Binding an open strand edge on an IrrE-like domain

A strand with an exposed edge poses a particular chemical problem. Its backbone offers hydrogen bonds that almost any extended peptide could make, so recognition must also come from side chains that fit the surface on either side. The target here, an IrrE N-terminal-like domain-containing protein from Brevibacteriaceae, presented such an edge amid helices and loops. All structures and outcomes below were computed, and none was tested in the laboratory.

Target sequence: MQHNPWRELAALDGVVVSWRDDLPPGVLGATDGVSIIYLRKDLRQVERRCTLAHELTHLRLGHRGCVDPRTEAEVRRLTALRLVSLPQLLDAARWAGTDAELARELWVTRAVLADRLAALSPAERAQLDRVADGAWHHG

Starting binder, a 73-residue minibinder: NPKLFFYLYMSPDADPSEEQLVRVIIMFLEERIEFYKRLIDEGIDVERSKKALEFFEEQLEEAKKELEALKSN

A model of the two together, with the target as the first chain:
């Protein structure tokens, strides 16, 4: 079953999502890590899904304060793992010939797909290579 | 003495300016202020809400001063 961050949001008490057209250029969302999530109004639906999932990961982990690059990288990793299971990735990889097609099938942005692929163990990577028929990883 | 921290989700090439970051701080402060004003209007936790409101209004004033200083550069 595909993860639905909107259901996760609905289960939280006291969390408010506010849609904004005044976020800085390139900023897709923002959170205080506690109770407020801002989402950019003009996001595509897949971007809304991925951005919300990212901000909910901050809330789930109880992040407050410091913007450590290692923390943000770990949030990206955990978000990608939550949005894309290994079975979903393997199943989609049988059909998709490009990263763009794979991301579309998985209903994530290419950035999230990149994070998911970076999170693979060597064994999981080998498994993916076997189902993808080899074409996309050929050097 | 900032009391509000936040996290941004950004595209890889985004580089918000200091002015833009202060504007985001102001957005969060205004949301908090409206929340406590609503509690006061509804008669919920009025004394605590008035205290919190005073605190966040002071922080908002400081953030607006910072914003004006950045716009003068």

The binder's short strand, residues 7 to 10, paired with target residues L28 to T31, while its first helix lay across target P24, I36 and Y38. Each mutant was made from the best design so far and compared with it. Throughout, edited residues belong to the binder and the residues they touch belong to the target.

The first mutant combined L8->F and F28->L. On the strand, L8 had rested against V27 and A30; in the first helix, F28 had covered A30, T31, D32, I36 and Y38. The mutant was expected to be a stronger binder and became the best design so far. F8 sat on A30, the new leucine kept only Y38, and binder F6 reached D32. Moving the ring from helix to strand may have improved the fit around A30.

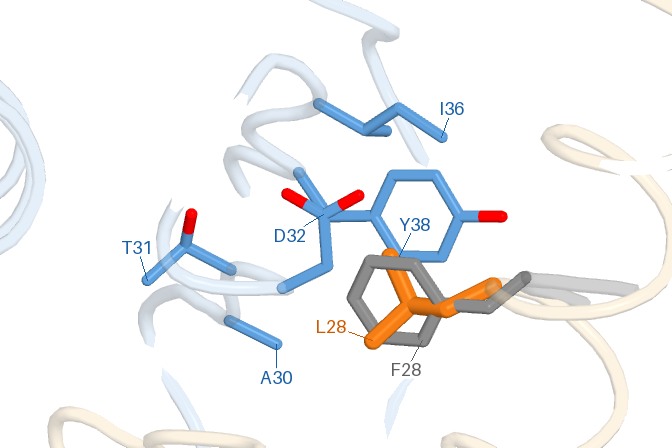
F28->L near target A30, I36 and Y38, with the old side chain gray, the new one orange and target residues blue. Only one of the repeated predictions is pictured each time, with dashes for its possible hydrogen bonds; the discussion ignores those that don't recur across predictions.

Three loop edits followed: F5->L, A14->S and P16->E. F5 had grazed T31 to G33, A14 had met G26, and P16 had brushed V27. Predicted binding was about unchanged, and the edits were not kept. E16 hydrogen-bonded to the G26 backbone, but binder R32 lost its salt bridge to D32, so gain and loss may have cancelled.

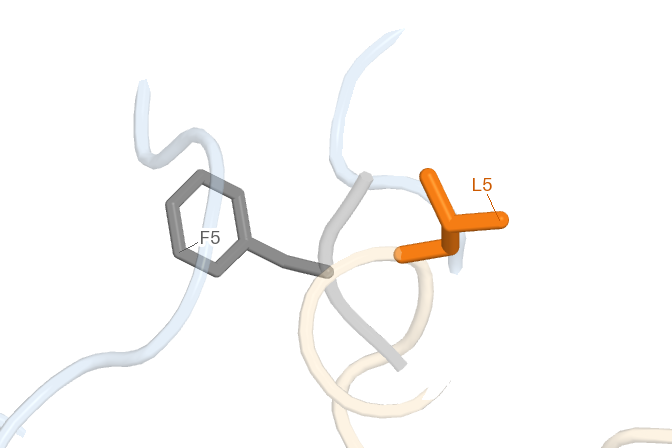
F5->L, with the old binder overlaid on the new pose and no target residue near enough to draw.

F8->M, Y9->F and E31->D came next. F8 had lain on A30, Y9 had nestled against L28, T51 and H54, and the helical E31 had skimmed S18. A much weaker binder was expected. F9 kept the strand pairing and D31 gained a salt bridge to R20, but M8 made only glancing contacts. Loss of the ring at 8 or the hydroxyl at 9 was a plausible cause.

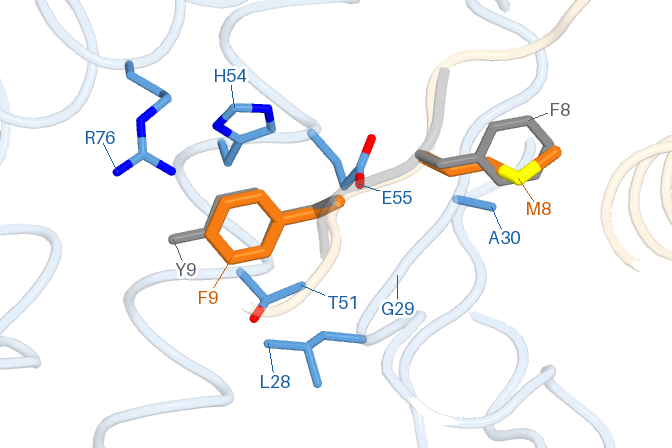
Y9->F and F8->M among target L28, A30, T51 and H54.

Another mutant carried F5->Y, F8->L and L28->F, changing the marginal F5 and restoring the original residues where F8 met A30 and L28 met Y38. It was expected to be a weaker binder. Y5 reached G65 and C66 and F28 regained its broad footprint, but L8 touched only V27. This again suggested that the ring served better on the strand.

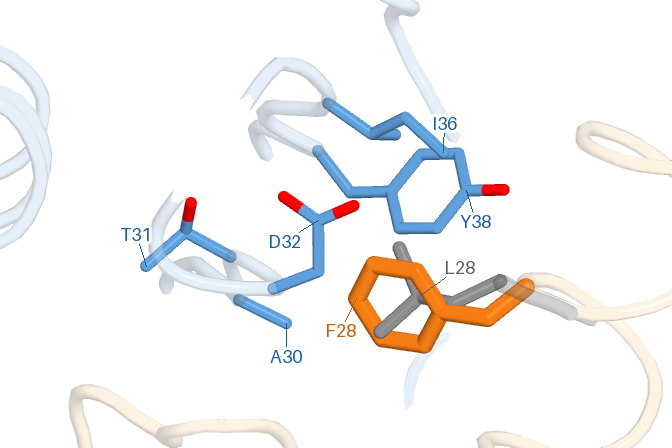
L28->F beside target A30, D32, I36 and Y38.

Y7->M was paired with Q20->E. Y7 had bonded to the T31 backbone and leaned on T31, G33 and H58, while Q20, in the first helix, had no lasting partner. The expectation was a weaker binder. M7 kept the backbone bond and extended to H63, R64 and G65, and E20 reached P24. These contacts did not explain the decline.

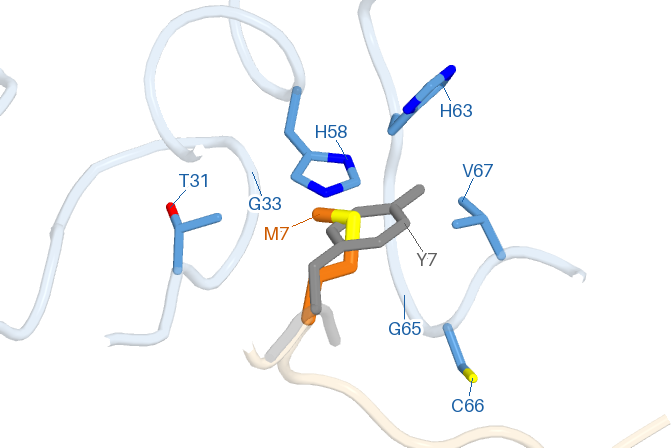
Y7->M near target T31, H58, H63 and G65.

F6->L, A14->I, Q20->H and L28->I were made together. The loop residue F6 had touched D32, A14 had touched G26, Q20 had been free, and L28 had rested on Y38. This mutant was expected to be a much weaker binder. Those contacts survived, and H20 added P24, leaving the cause unclear. Isoleucine's branching close to the backbone may have suited the helix poorly.

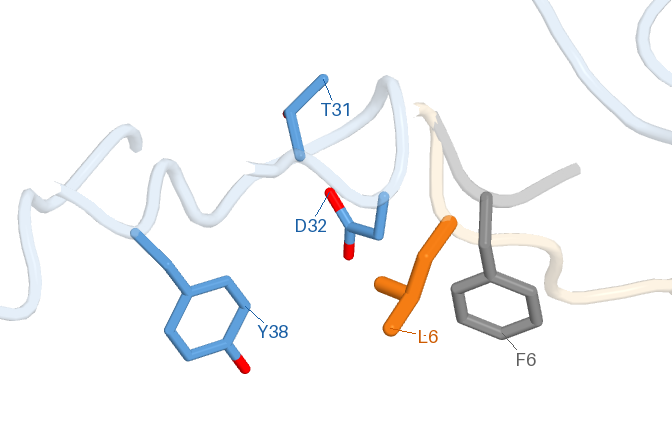
F6->L beside target T31, D32 and Y38.

F8->M returned with R32->F. F8 had covered A30, and R32, in the first helix, had formed a salt bridge with D32 and lain against I36. The result was expected to be a much weaker binder, and no reliable bound arrangement emerged. Besides losing the ring at 8, it may have suffered from placing a nonpolar ring beside an aspartate.

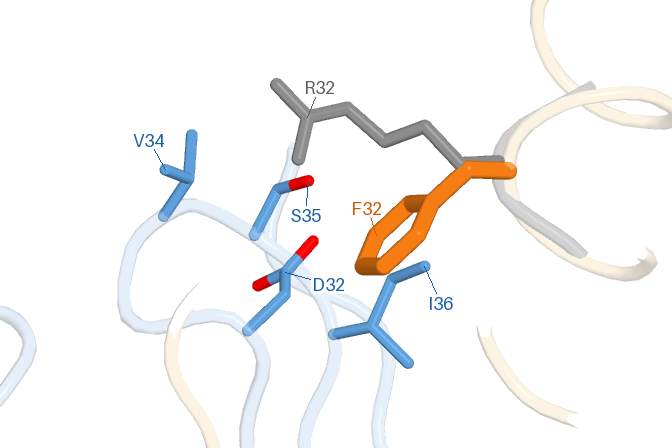
R32->F overlaid on the earlier design's pose, near target D32, S35 and I36.

V24->M, L28->Y and R32->W altered one face of the first helix, where V24 had met P24, L28 had met Y38, and R32 had met D32 and I36. A much weaker binder was expected, with its position on the target uncertain. The combined bulk perhaps kept the helix from seating.

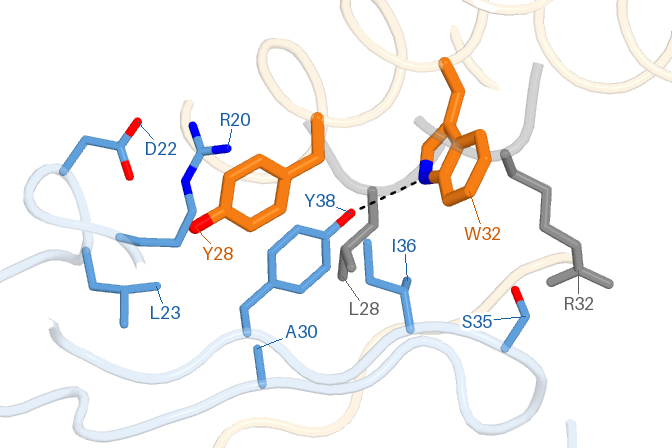
L28->Y and R32->W near target L23, S35, I36 and Y38.

Y7->R, S11->M and L21->V changed the tyrosine beside T31 and H58, a loop serine bonded to the G26 backbone, and a helical leucine that grazed V27. This mutant was expected to be a much weaker binder. It could not be placed with confidence, though a long cation may have fitted badly near target H58, H63 and R64.

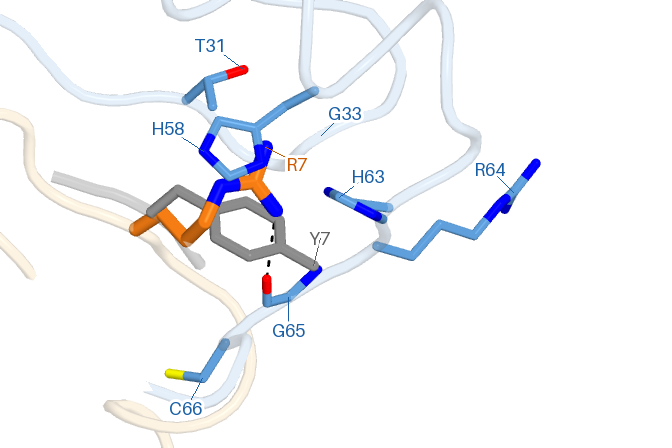
Y7->R near target T31, H58, H63 and R64.

In the first helix, M27->I, L28->E and E31->A replaced residues that had touched D22, Y38 and, faintly, S18. The expected outcome was a much weaker binder, without a dependable model of the complex. Glutamate in place of a leucine shielded by Y38 would probably be costly, since charges resist losing their water.

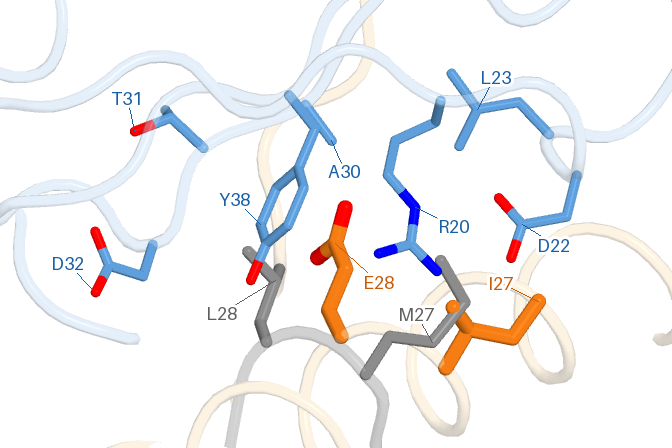
L28->E and M27->I near target R20, D22 and Y38.

Y7->E and M27->Q replaced the tyrosine against T31, G33 and H58 and the methionine against D22. The mutant was expected to be a weaker binder. Q27 stayed on D22 and E7 kept its backbone bond, but the new carboxylate lay near target E72, a likely source of repulsion. Binder R32 also lost its salt bridge.

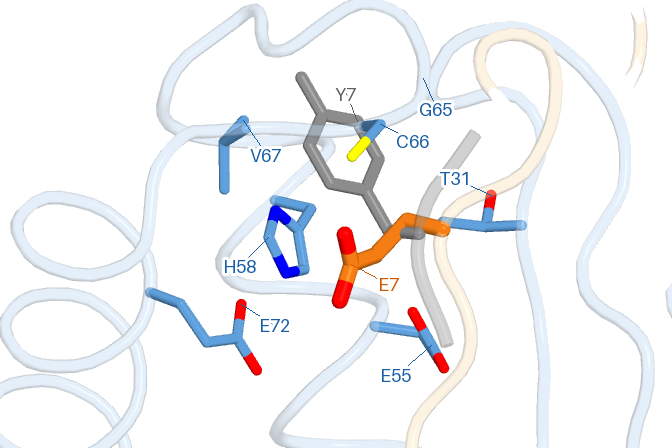
Y7->E near target H58, C66 and E72.

F6->M, P16->Y and E31->D involved a contact with D32 and light touches on V27 and S18, respectively. A weaker binder was expected. Yet M6 held D32, Y16 spread over P24, P25 and V27, and D31 bonded to R20 and Y38. The loss had no evident source at the interface, although removing proline may have loosened the binder's loop.

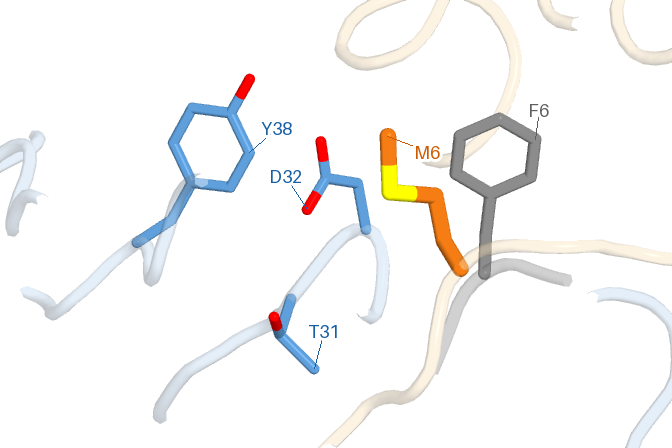
F6->M beside target T31, D32 and Y38.

F6->D, Y7->W and L28->F changed the residues lying on D32, on T31 and H58, and on Y38. This combination was expected to be a weaker binder. D6 turned to bond with the backbone of C66 and V67, and F28 met R20, L23 and Y38. W7 lost H58 and the backbone bond to T31, suggesting that the indole had pried open that end of the pairing.

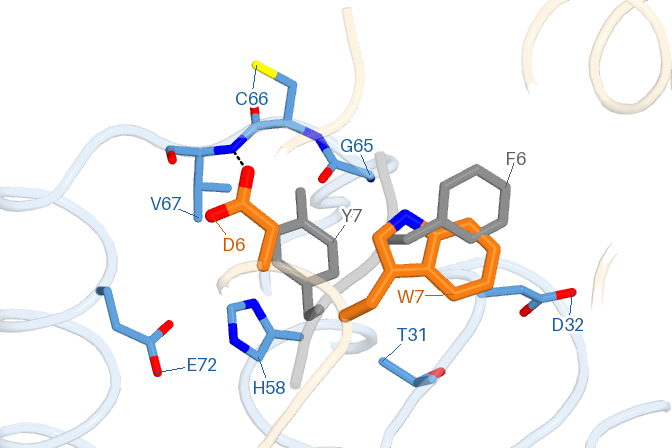
Y7->W and F6->D near target T31, H58, C66 and V67.

F5->Y, F8->Y and Y9->F added hydroxyls to the peripheral F5 and to F8 on A30, and removed one from Y9 beside T51 and H54. The mutant was expected to be a much weaker binder and found no convincing placement. The two strand sites may have distinguished finely between phenylalanine and tyrosine, though their effects could not be separated.

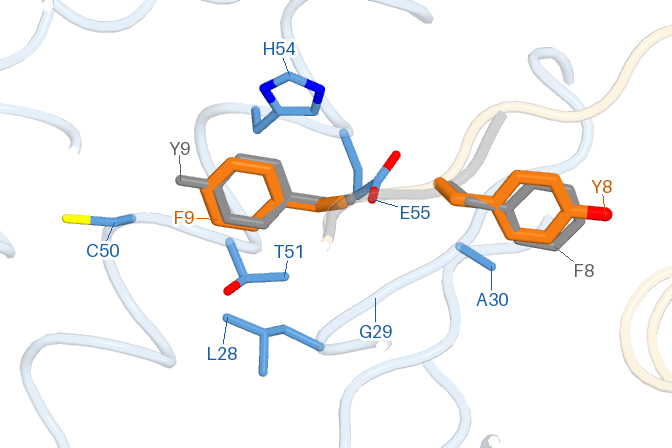
Y9->F and F8->Y among target A30, T51, H54 and E55.

F5->Y then accompanied Y9->W and A14->G. F5 had skimmed the target near D32, Y9 had fitted against L28, T51 and H54, and A14 had touched G26. A much weaker binder was expected, and its bound position was unresolved. Tryptophan was perhaps too broad for the tyrosine's site, and glycine may have slackened the loop.

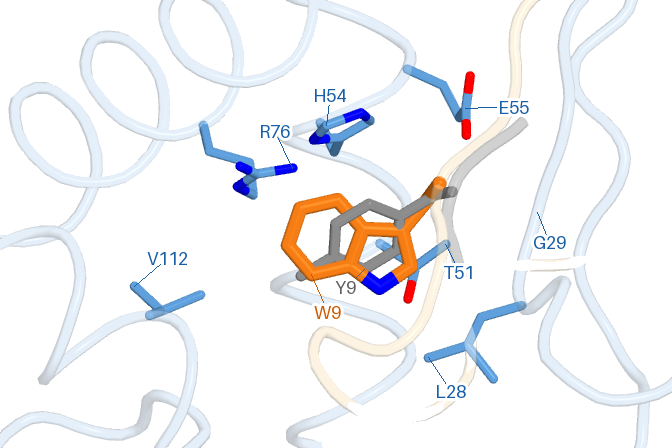
Y9->W near target L28, T51, H54 and V112.

M10->I changed a strand residue lying on V27, while A52->R and F56->Y changed second-helix residues that had no consistent partners. The mutant was expected to be a stronger binder and became the best design so far. I10 only brushed G26 and V27, and R52 brushed S35, but Y56 hydrogen-bonded to D32 and S35. Its hydroxyl plausibly drew the second helix into the interface, even as binder R32 lost its salt bridge.

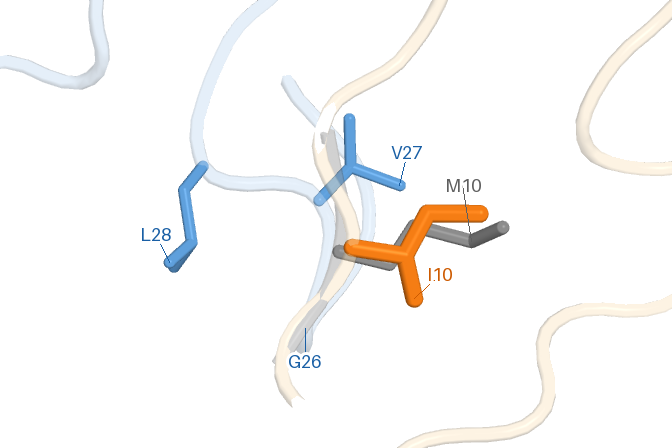
M10->I beside target G26, V27 and L28.

F8->H, L21->W and L28->W replaced the ring now lying on V27 and A30, a leucine grazing V27, and the leucine on Y38. The expectation was a weaker binder. W21 gained P24 and V27, and W28 spread to D22, L23 and A30, but H8 made only faint contacts. The added helix surface apparently did not repay the loss of phenylalanine.

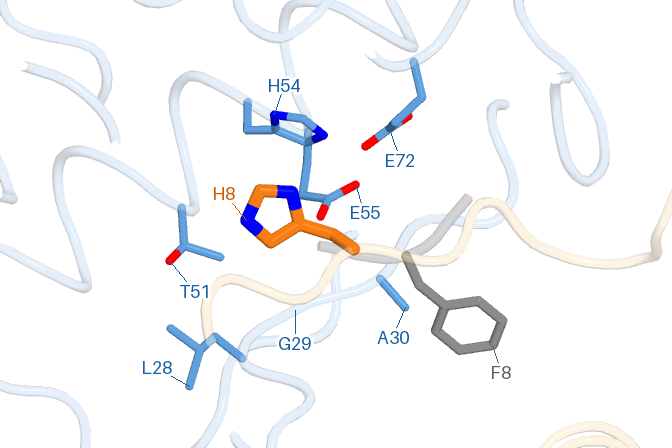
F8->H near target G29, A30, H54 and E55.

F6->M, Y7->N, M27->K and F55->M were combined. F6 had touched T31, D32 and Y38; Y7 had touched T31, G33, H58 and V67; M27 had touched D22; and F55, in the second helix, had no regular partner. This mutant was expected to be a stronger binder, and its edits were kept. M6 retained D32 and Y38, and M55 met V34. N7 preserved the strand pairing and bonded to the backbone of G65 and V67, as a short neutral amide readily can. K27 formed a salt bridge with D22, though close to the like-charged R20. Any of these could have contributed.

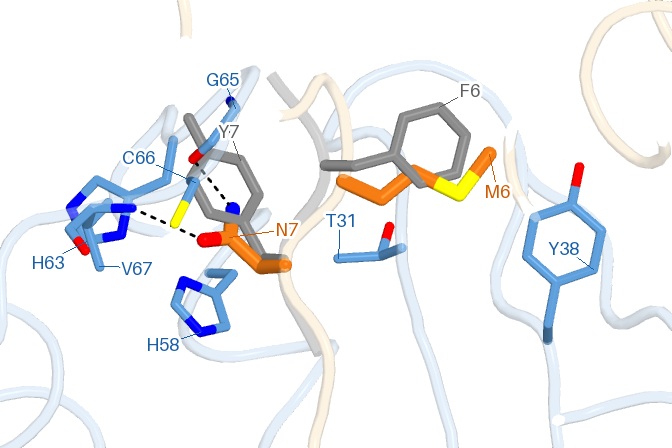
Y7->N and F6->M near target T31, Y38, G65 and V67.

That mutant was the best overall, and was expected to be a much stronger binder than the start, with a confidently modelled interface. It carried F6->M, Y7->N, L8->F, M10->I, M27->K, F28->L, A52->R, F55->M and F56->Y.

Final binder: NPKLFMNFYISPDADPSEEQLVRVIIKLLEERIEFYKRLIDEGIDVERSKKRLEMYEEQLEEAKKELEALKSN

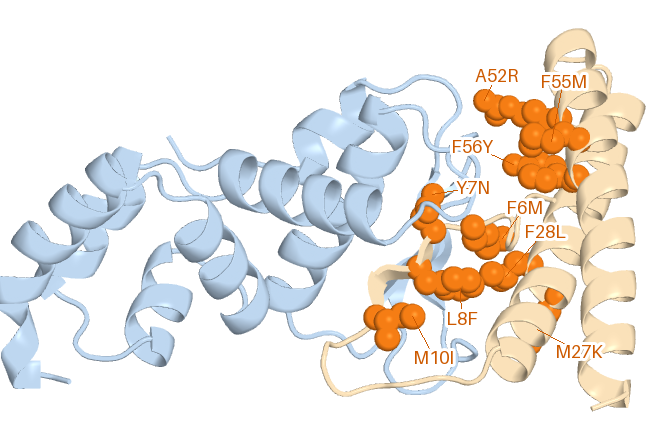
The final complex, with the target pale blue, the binder pale orange and the changed side chains as orange spheres.

Since edits always came in groups, the preferences at single positions remained inferences. The predictions favored a binder strand paired with the target edge from G26 to T31, with phenylalanine at 8 over V27 and A30 and tyrosine at 9 against L28, T51 and H54. Every mutant that replaced either ring was predicted to bind more weakly. At binder position 7 they favored a small neutral amide reaching the G65 to V67 loop, and disfavored charge or tryptophan.

In the binder's first helix, the predictions favored leucine at 28 against Y38, lysine at 27 near D22, and arginine at 32 beside S35 and I36. Mutants with aromatics at 28 or 32, or an acid at 28, fared worse. In the second helix they favored tyrosine at 56 bonding to D32 and S35, with R52 and M55 against target V34. Added contacts elsewhere were no guarantee of better predicted binding, particularly when the central strand was disturbed.